# An antibody Fv at the glutamate loop of CutA

The most distinctive residue of this site was a glutamate, set in a loop between a tyrosine and a valine, where it offered both a charged side chain and backbone groups for hydrogen bonding. It belonged to the target, the divalent-cation tolerance protein CutA from Paracoccaceae. All structures and effects described here were computed, and none was confirmed by experiment.

Target sequence: MILRLLTYLSSPEAARALATALLDARLIACANIGPAVESHYTWDGARQVDAETQLWLKTRTDLRDRVMAEITRLHPYEVPLIAADEIDVNADYAAWVSDQTR

Starting antibody Fv: VH: QVQLVQSGAEVKKPGSSVKVSCKASGGNASKKAISWVRQAPGQGLEWMGGINPRYDITNYAQKFQGRVTITADESSAYMELSSLRSEDTAVYYCATSDDPKNPDILHYWGQGTLVTVSS VL: DIQMTQSPSTLSASVGDRVTITCRASQNISKDLAWYQQKPGKAPNLLIYKASTLNTGVPSRFSGSGSGTEFTLTISSLQPDDLATYYCQQTLFLVTFGQGTKVEVK

The predicted pose of the binder on its target:
Amino acid sequence: MILRLLTYLSSPEAARALATALLDARLIACANIGPAVESHYTWDGARQVDAETQLWLKTRTDLRDRVMAEITRLHPYEVPLIAADEIDVNADYAAWVSDQTR
Amino acid sequence: QVQLVQSGAEVKKPGSSVKVSCKASGGNASKKAISWVRQAPGQGLEWMGGINPRYDITNYAQKFQGRVTITADESSAYMELSSLRSEDTAVYYCATSDDPKNPDILHYWGQGTLVTVSS
Amino acid sequence: DIQMTQSPSTLSASVGDRVTITCRASQNISKDLAWYQQKPGKAPNLLIYKASTLNTGVPSRFSGSGSGTEFTLTISSLQPDDLATYYCQQTLFLVTFGQGTKVEVK
Repeated sequence: MILRLLTYLSSPEAARALATALLDARLIACANIGPAVESHYTWDGARQVDAETQLWLKTRTDLRDRVMAEITRLHPYEVPLIAADEIDVNADYAAWVSDQTR
Repeated sequence: QVQLVQSGAEVKKPGSSVKVSCKASGGNASKKAISWVRQAPGQGLEWMGGINPRYDITNYAQKFQGRVTITADESSAYMELSSLRSEDTAVYYCATSDDPKNPDILHYWGQGTLVTVSS
Repeated sequence: DIQMTQSPSTLSASVGDRVTITCRASQNISKDLAWYQQKPGKAPNLLIYKASTLNTGVPSRFSGSGSGTEFTLTISSLQPDDLATYYCQQTLFLVTFGQGTKVEVK
């Protein structure tokens, strides 16, 4: 079992900045910066269409509260998505995640 | 359109504190993220910090960490700077964004508040 | 902190001239850069955000370009109303401003 988190940022550079901060703090083991996605939403009564960058993060399950708090603090968005789920992974990967987040 | 109206000019002695207010109105003024930027006479713009009032999250520029406190209520933000020195003499601006994904892009600015620190 | 360095600090130009102001970031900031104009006694006014997008109401003689670490504000034909100080601002992380470029009449 490890924890997987999902968030979105306005650019790959913003995703890289957040990922670097979390890696340097040893709060995550890995960040996957995805390609741009097209986001559709309504804000202040107006339909918006813009690009976002998907960011997946992998960490220990017991770091959930610390990681979510740090993402909230560093995230540039006024209302960011920070989603988390626990996932089963191969044992060597889970051990590696534990080693990287010590 | 969002409008930002700041409190009036202040004259302070060294060692004291000042608290500048910024009232947001119009548009979607409630719970907007607010930034504070100052400008000493003849000098450039200097970001002090900001607040996201939805989560009560503040970020401060390293230079002001420990001396500045930014707070907010429903429609207003406040910046308090302590242990004032003469070099804190400046115009203090509040500002906000139209873009919730880029709250540091400052679309709207208050009129500025002159704070003068002199003995 | 991400340092922003503008050049030149002061620029003398005549009405009608093409004016170019450069801003350099100490690290890659993608297109997370804004430009502001400030006239004496006034609050700054947003000109350009995301390196090249004009803010509403900004005259088309203003343009911005660049990505990564080097950015340019261009005024294609300087007007008297454009005599001001210009600031760049990175918006990637923990906002920093450039030191400003004052545009004066030659």

Numbering runs sequentially along each chain. Binder residues carry the label VH or VL, and unlabelled residues belong to the target.

In the starting model, that glutamate, Glu78, formed hydrogen bonds with VH Ala33, VH Asn52 and VH Pro100. Nearby, VH Lys101 made salt bridges with Asp50 and Glu52, while VL covered Glu13 and Ala14 on a helix. Each round tested a mutation on the parent, meaning the best design up to that point.

## CDR-H2 and the Glu78 loop

In the first round, VH p.Asn52Gln presumably left the binder on par with the parent. The asparagine had hydrogen-bonded to the backbone of Glu78, whereas the longer glutamine only grazed His75 and Tyr77. VH Ala33 also lost its bond to Glu78, and VH Lys101 its packing against Glu52. A new hydrogen bond from VH Asn59 to Arg73 may have compensated, and the parent was kept.

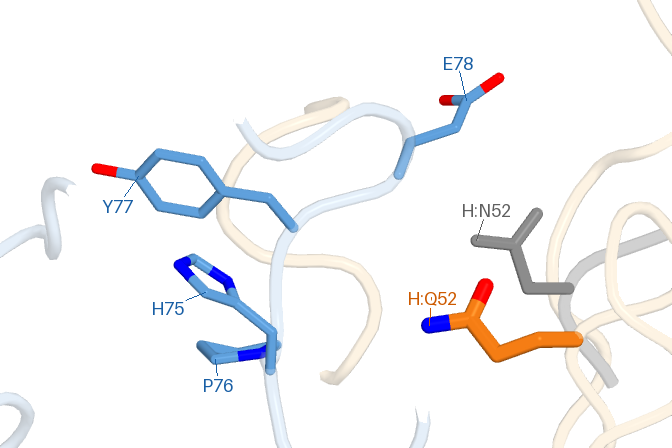
VH p.Asn52Gln near His75, Pro76, Tyr77 and Glu78, with the old side chain in gray, the new one in orange and target residues in blue. Only one of the repeated predictions is pictured each time, with dashes for its possible hydrogen bonds; the discussion ignores those that don't recur across predictions.

## The Glu13 helix and its surroundings

All told, the VL p.Ser30Asp variant was predicted to bind no differently, and it was not adopted. The serine in CDR-L1 had both touched Glu13 and hydrogen-bonded to it. Aspartate kept only the touch, which suggested that the bond was dispensable and that a short acid could sit beside the glutamate.

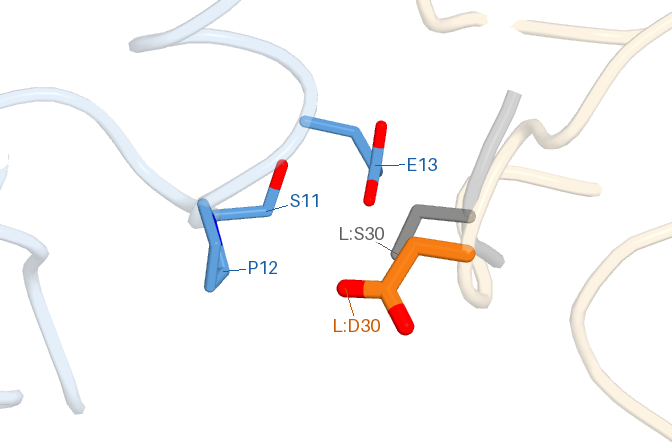
VL p.Ser30Asp beside Ser11, Pro12 and Glu13.

Next came VH p.Asn102Asp, which appeared to impair binding in the model. This CDR-H3 asparagine had only brushed Ser10, and the variant could not be placed reliably on the target. The added negative charge may have been unwelcome at an acidic site, but so faint a contact explained little.

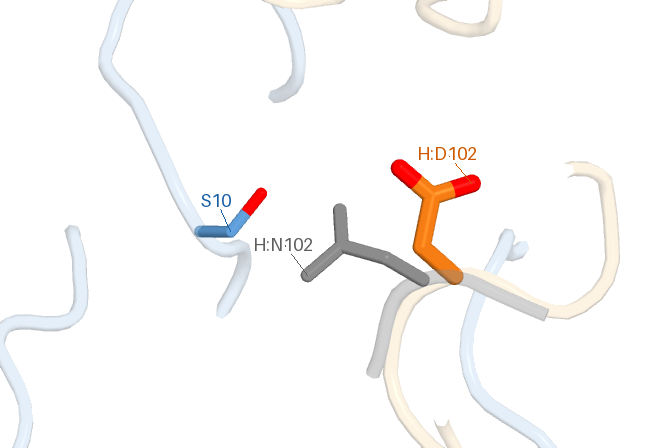
VH p.Asn102Asp with Ser10.

The predicted consequence of VL p.Phe93Leu was weakened binding. This CDR-L3 phenylalanine had made no consistent contact with the target, yet exchanging its ring for a smaller, branched side chain left the binding position uncertain. The parent's contacts did not account for the loss.

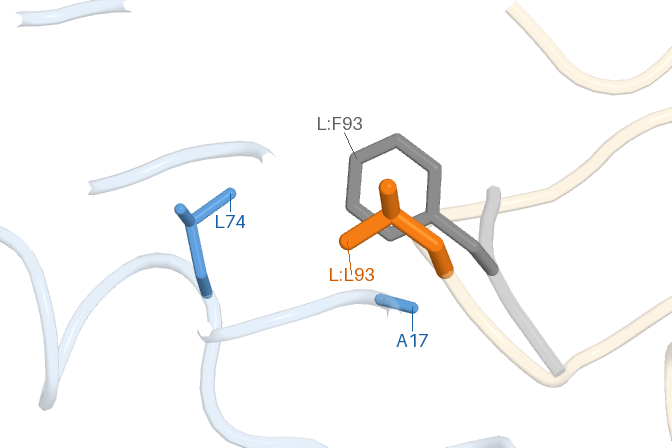
VL p.Phe93Leu near Ala17 and Leu74.

VL p.Ser30Leu was likely detrimental to binding relative to the parent. The serine's polar contact with Glu13 gave way to a model with no dependable arrangement of the complex. Leucine resembles the tolerated aspartate in shape, so its hydrophobic character may have been the difficulty beside a charged residue.

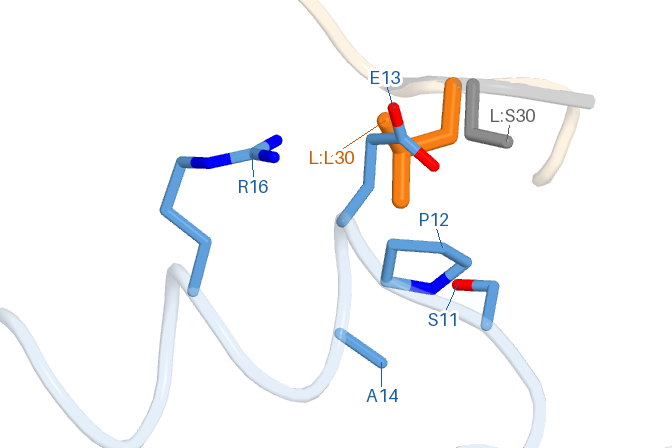
VL p.Ser30Leu, laid onto the parent's pose, with Ser11, Pro12, Glu13, Ala14 and Arg16.

VL p.Ser30Trp presumably made the binder inferior to the parent. It put a large indole where a small hydroxyl had met Glu13, and no trustworthy placement emerged. Crowding at the start of the helix was a plausible cause.

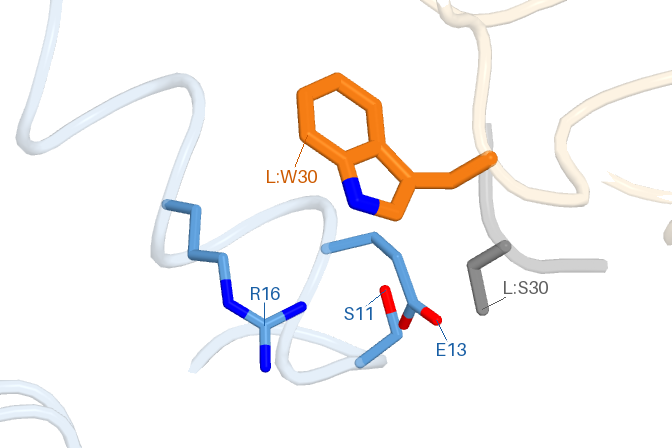
VL p.Ser30Trp near Ser11, Glu13 and Arg16.

The VL p.Ser30Glu variant was expected to bind more weakly, and its position on the target was unresolved. Charge alone could not be blamed, since aspartate had been accepted. The extra methylene may have carried the carboxylate too close to that of Glu13, the serine's former partner.

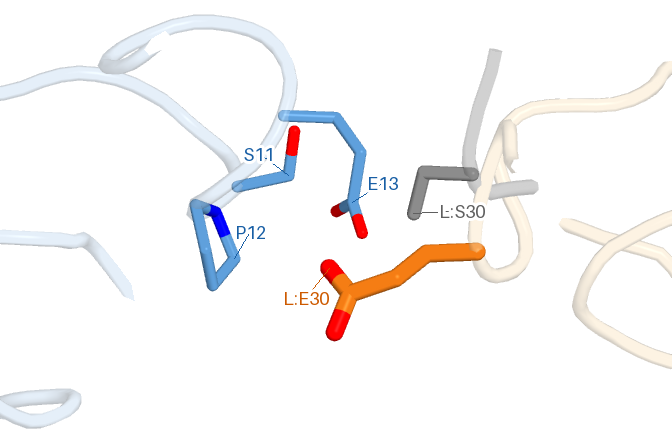
VL p.Ser30Glu beside Ser11, Pro12 and Glu13.

When VL p.Asp32Phe was modelled, it appeared to impair binding. The aspartate had been at the very edge of contact with Ser11, and the variant found no convincing fit. An aromatic ring may have been too bulky or too nonpolar for this rim of the site.

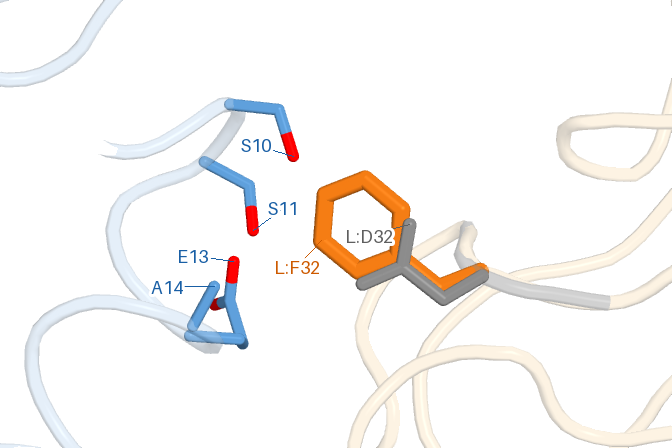
VL p.Asp32Phe, laid onto the parent's pose, with Ser10, Ser11, Glu13 and Ala14.

For VL p.Ile29Leu, the computed consequence was weaker binding, with the complex poorly defined. The isoleucine had scarcely reached Glu13. This position usually points inward and supports CDR-L1, so even moving a methyl branch might have disturbed the loop.

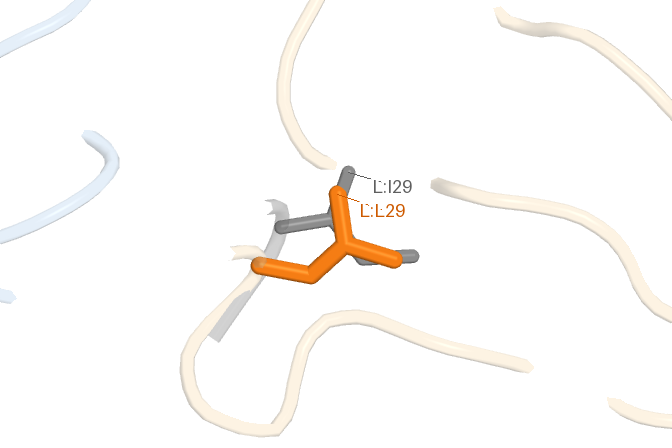
VL p.Ile29Leu, with no target residue close enough to be drawn.

VL p.Asn28Lys was predicted to be detrimental to binding. The asparagine had rested against Glu13, and a lysine could in principle have paired with that acid. The variant had no reliable placement, however, so opposite charges alone were evidently not enough.

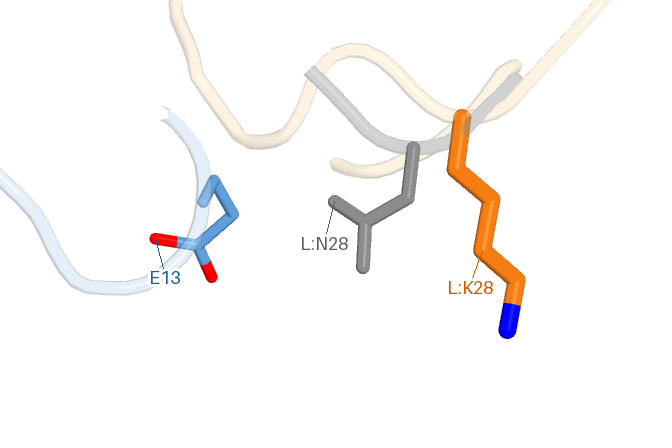
VL p.Asn28Lys with Glu13.

## Arg73 and the neighbouring helix faces

In predicted binding, VH p.Asn59Trp was on par with the parent and was set aside. The CDR-H2 asparagine had only skimmed Arg73, while tryptophan formed a hydrogen bond to its backbone. There seemed to be room for a large ring here, but the new bond brought no net gain.

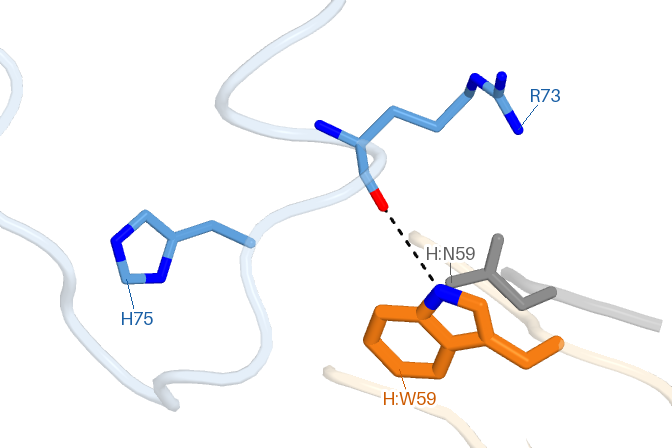
VH p.Asn59Trp near Arg73 and His75.

Back in CDR-L1, the VL p.Ser30Thr variant was computed to bind more weakly. Threonine retained the hydroxyl that had bonded to Glu13, yet the model could not settle on a complex. With only serine and aspartate tolerated, the position seemed to need a short, polar side chain without a branch at the beta carbon.

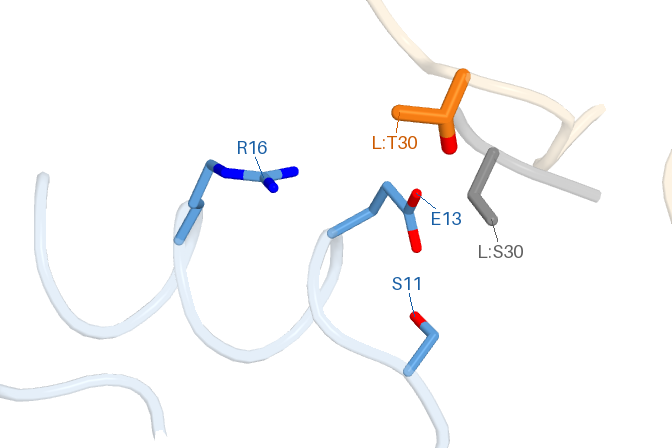
VL p.Ser30Thr near Ser11, Glu13 and Arg16.

The next mutation modelled was VH p.Thr58Pro, and it appeared to enhance binding. The threonine had made no lasting contact, and proline only just reached Arg73. Next door, however, VH Asn59 now lay against Arg73 and hydrogen-bonded to it, and VL Phe93 settled onto Ala17. These gains came despite the loss of VH Lys101's packing against Glu52 and VL Ser30's bond to Glu13. Proline restricts the backbone, so it may have held CDR-H2 in a better-fitting shape. This variant became the parent.

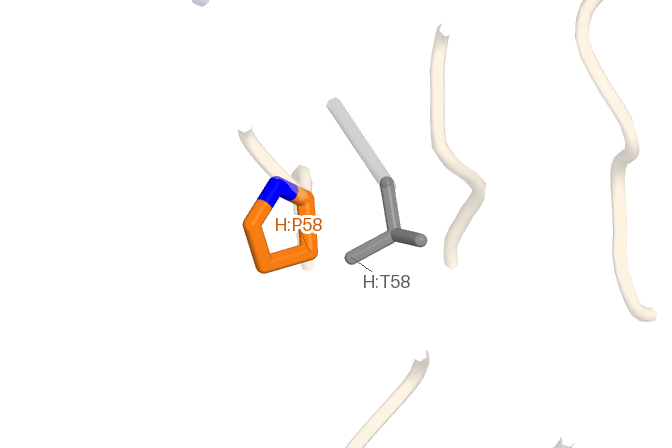
VH p.Thr58Pro, with no target residue near enough to be shown.

The expected consequence of VL p.Phe93Ile was weakened binding. In the new parent, the phenylalanine spanned a hydrophobic patch of Ala17, Ala21 and Leu74. Isoleucine kept Ala17 and Leu74 but lost Ala21, and a new contact between VL Leu92 and Ala17 did not rescue it. Taken with the earlier leucine result, this suggested that the ring's size and flat shape mattered.

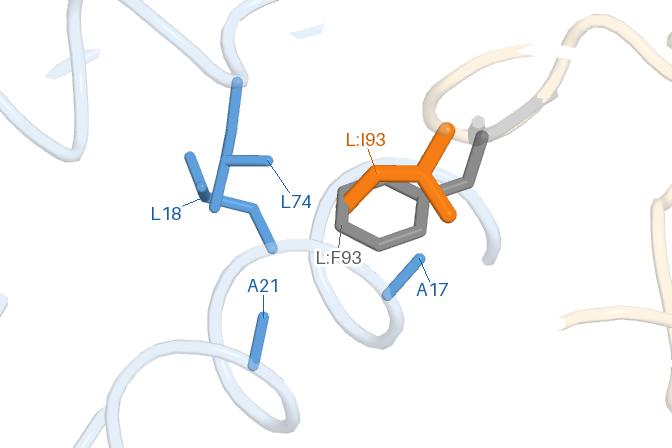
VL p.Phe93Ile with Ala17, Leu18, Ala21 and Leu74.

VH p.Pro58Asp was likely detrimental to binding. Like proline, aspartate hardly met Arg73, and it made no salt bridge there. Packing was lost between VH Ile57 and Thr72, VH Asn59 and Arg73, and VH Pro100 and Glu78, although VL Ser30 regained its bond to Glu13. Proline's advantage over both threonine and aspartate therefore seemed to lie in positioning its neighbours.

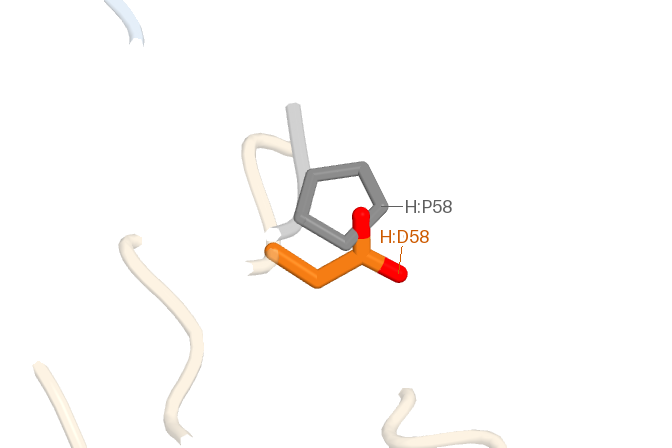
VH p.Pro58Asp, with no target residue within drawing range.

## Around CDR-H3, from Trp43 to Pro76

VH p.Pro100Leu presumably made the binder superior to the parent, and it was carried forward. Leucine preserved the proline's packing against Trp43 and Glu78, along with the main-chain hydrogen bond to Glu78. VH Pro103 also came into contact with Tyr77. Since the mutated residue kept the same partners, the benefit may have come from a snugger hydrophobic fit or a less constrained loop.

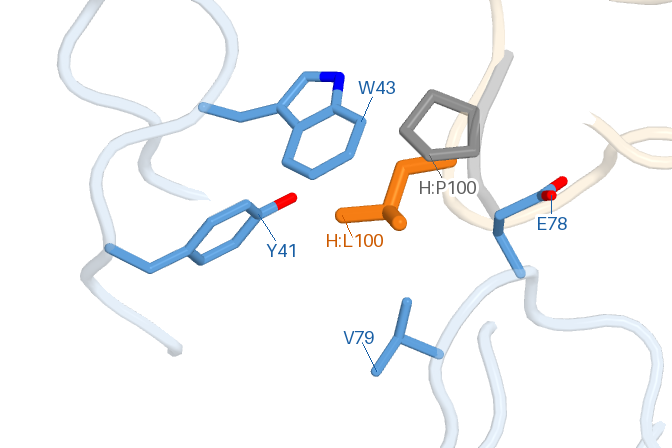
VH p.Pro100Leu among Tyr41, Trp43, Glu78 and Val79.

The VL p.Thr91Ser variant was predicted to bind no differently, so the parent stayed. Neither residue at this CDR-L3 position engaged the target consistently, and the threonine's methyl group seemed to matter little.

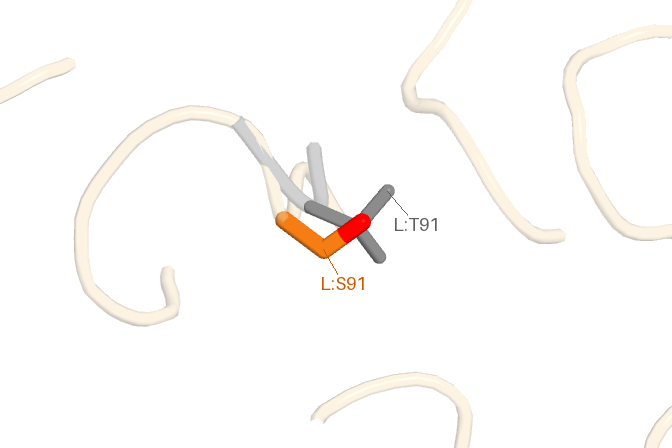
VL p.Thr91Ser, with no target residue close enough to appear.

Modelling VH p.Pro103Lys indicated greatly enhanced binding. The proline had leaned against Pro76 and Tyr77. Lysine instead hydrogen-bonded to the backbone of His75 and formed a main-chain hydrogen bond with Pro76. Proline lacks a backbone NH, so replacing it probably supplied a missing donor as well as a long polar side chain. Elsewhere, VH Ile57 reached Ala69, and VH Leu100 gained contact with Tyr41 while giving up its packing against Glu78. The mutation was kept.

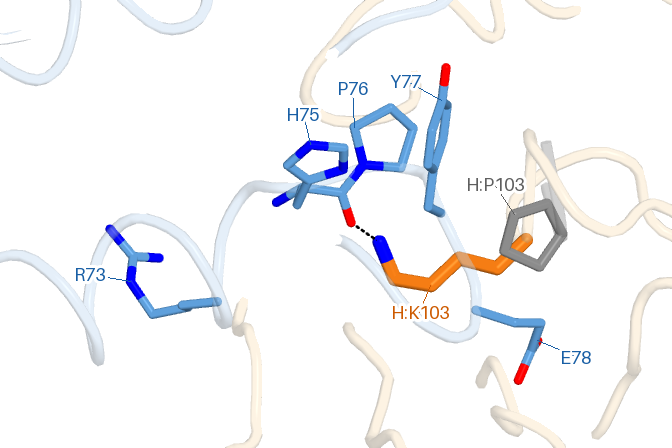
VH p.Pro103Lys beside Arg73, His75, Pro76, Tyr77 and Glu78.

## The whole interface

The best design overall carried VH p.Thr58Pro + p.Pro100Leu + p.Pro103Lys, with VL unchanged. It was predicted to bind far better than the starting Fv, and its interface was modelled with confidence.

Final Fv: VH: QVQLVQSGAEVKKPGSSVKVSCKASGGNASKKAISWVRQAPGQGLEWMGGINPRYDIPNYAQKFQGRVTITADESSAYMELSSLRSEDTAVYYCATSDDLKNKDILHYWGQGTLVTVSS VL: DIQMTQSPSTLSASVGDRVTITCRASQNISKDLAWYQQKPGKAPNLLIYKASTLNTGVPSRFSGSGSGTEFTLTISSLQPDDLATYYCQQTLFLVTFGQGTKVEVK

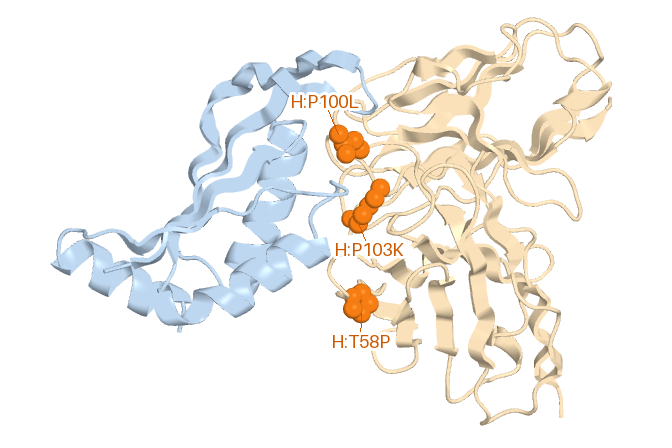
The final complex, with the target in pale blue, the binder in pale orange and the side chains that differ from the start as orange spheres.

The predictions favored a binder that satisfied the backbone of the loop from His75 to Glu78. Lysine at VH 103 bonded to His75 and Pro76, while leucine at VH 100 combined a main-chain bond to Glu78 with hydrophobic contact on Tyr41 and Trp43. VH Ala33 and VH Asn52 added hydrogen bonds to Glu78. Positive side chains met the target's acids, VH Arg54 at Glu78 and VH Lys101 at Asp50 and Glu52, although neither was tested by mutation.

On the helices, the models favored proline at VH 58, with VH Tyr55, VH Ile57 and VH Asn59 covering the region around Thr72 and Arg73. They also preferred phenylalanine at VL 93, over Ala17, Leu18, Ala21 and Leu74, and short polar residues at VL 28 and VL 30 beside Glu13.

The changes they disfavored were long, hydrophobic or beta-branched side chains at VL 30, lysine at VL 28, leucine at VL 29, phenylalanine at VL 32, smaller aliphatic residues at VL 93, and aspartate at VH 58 or VH 102.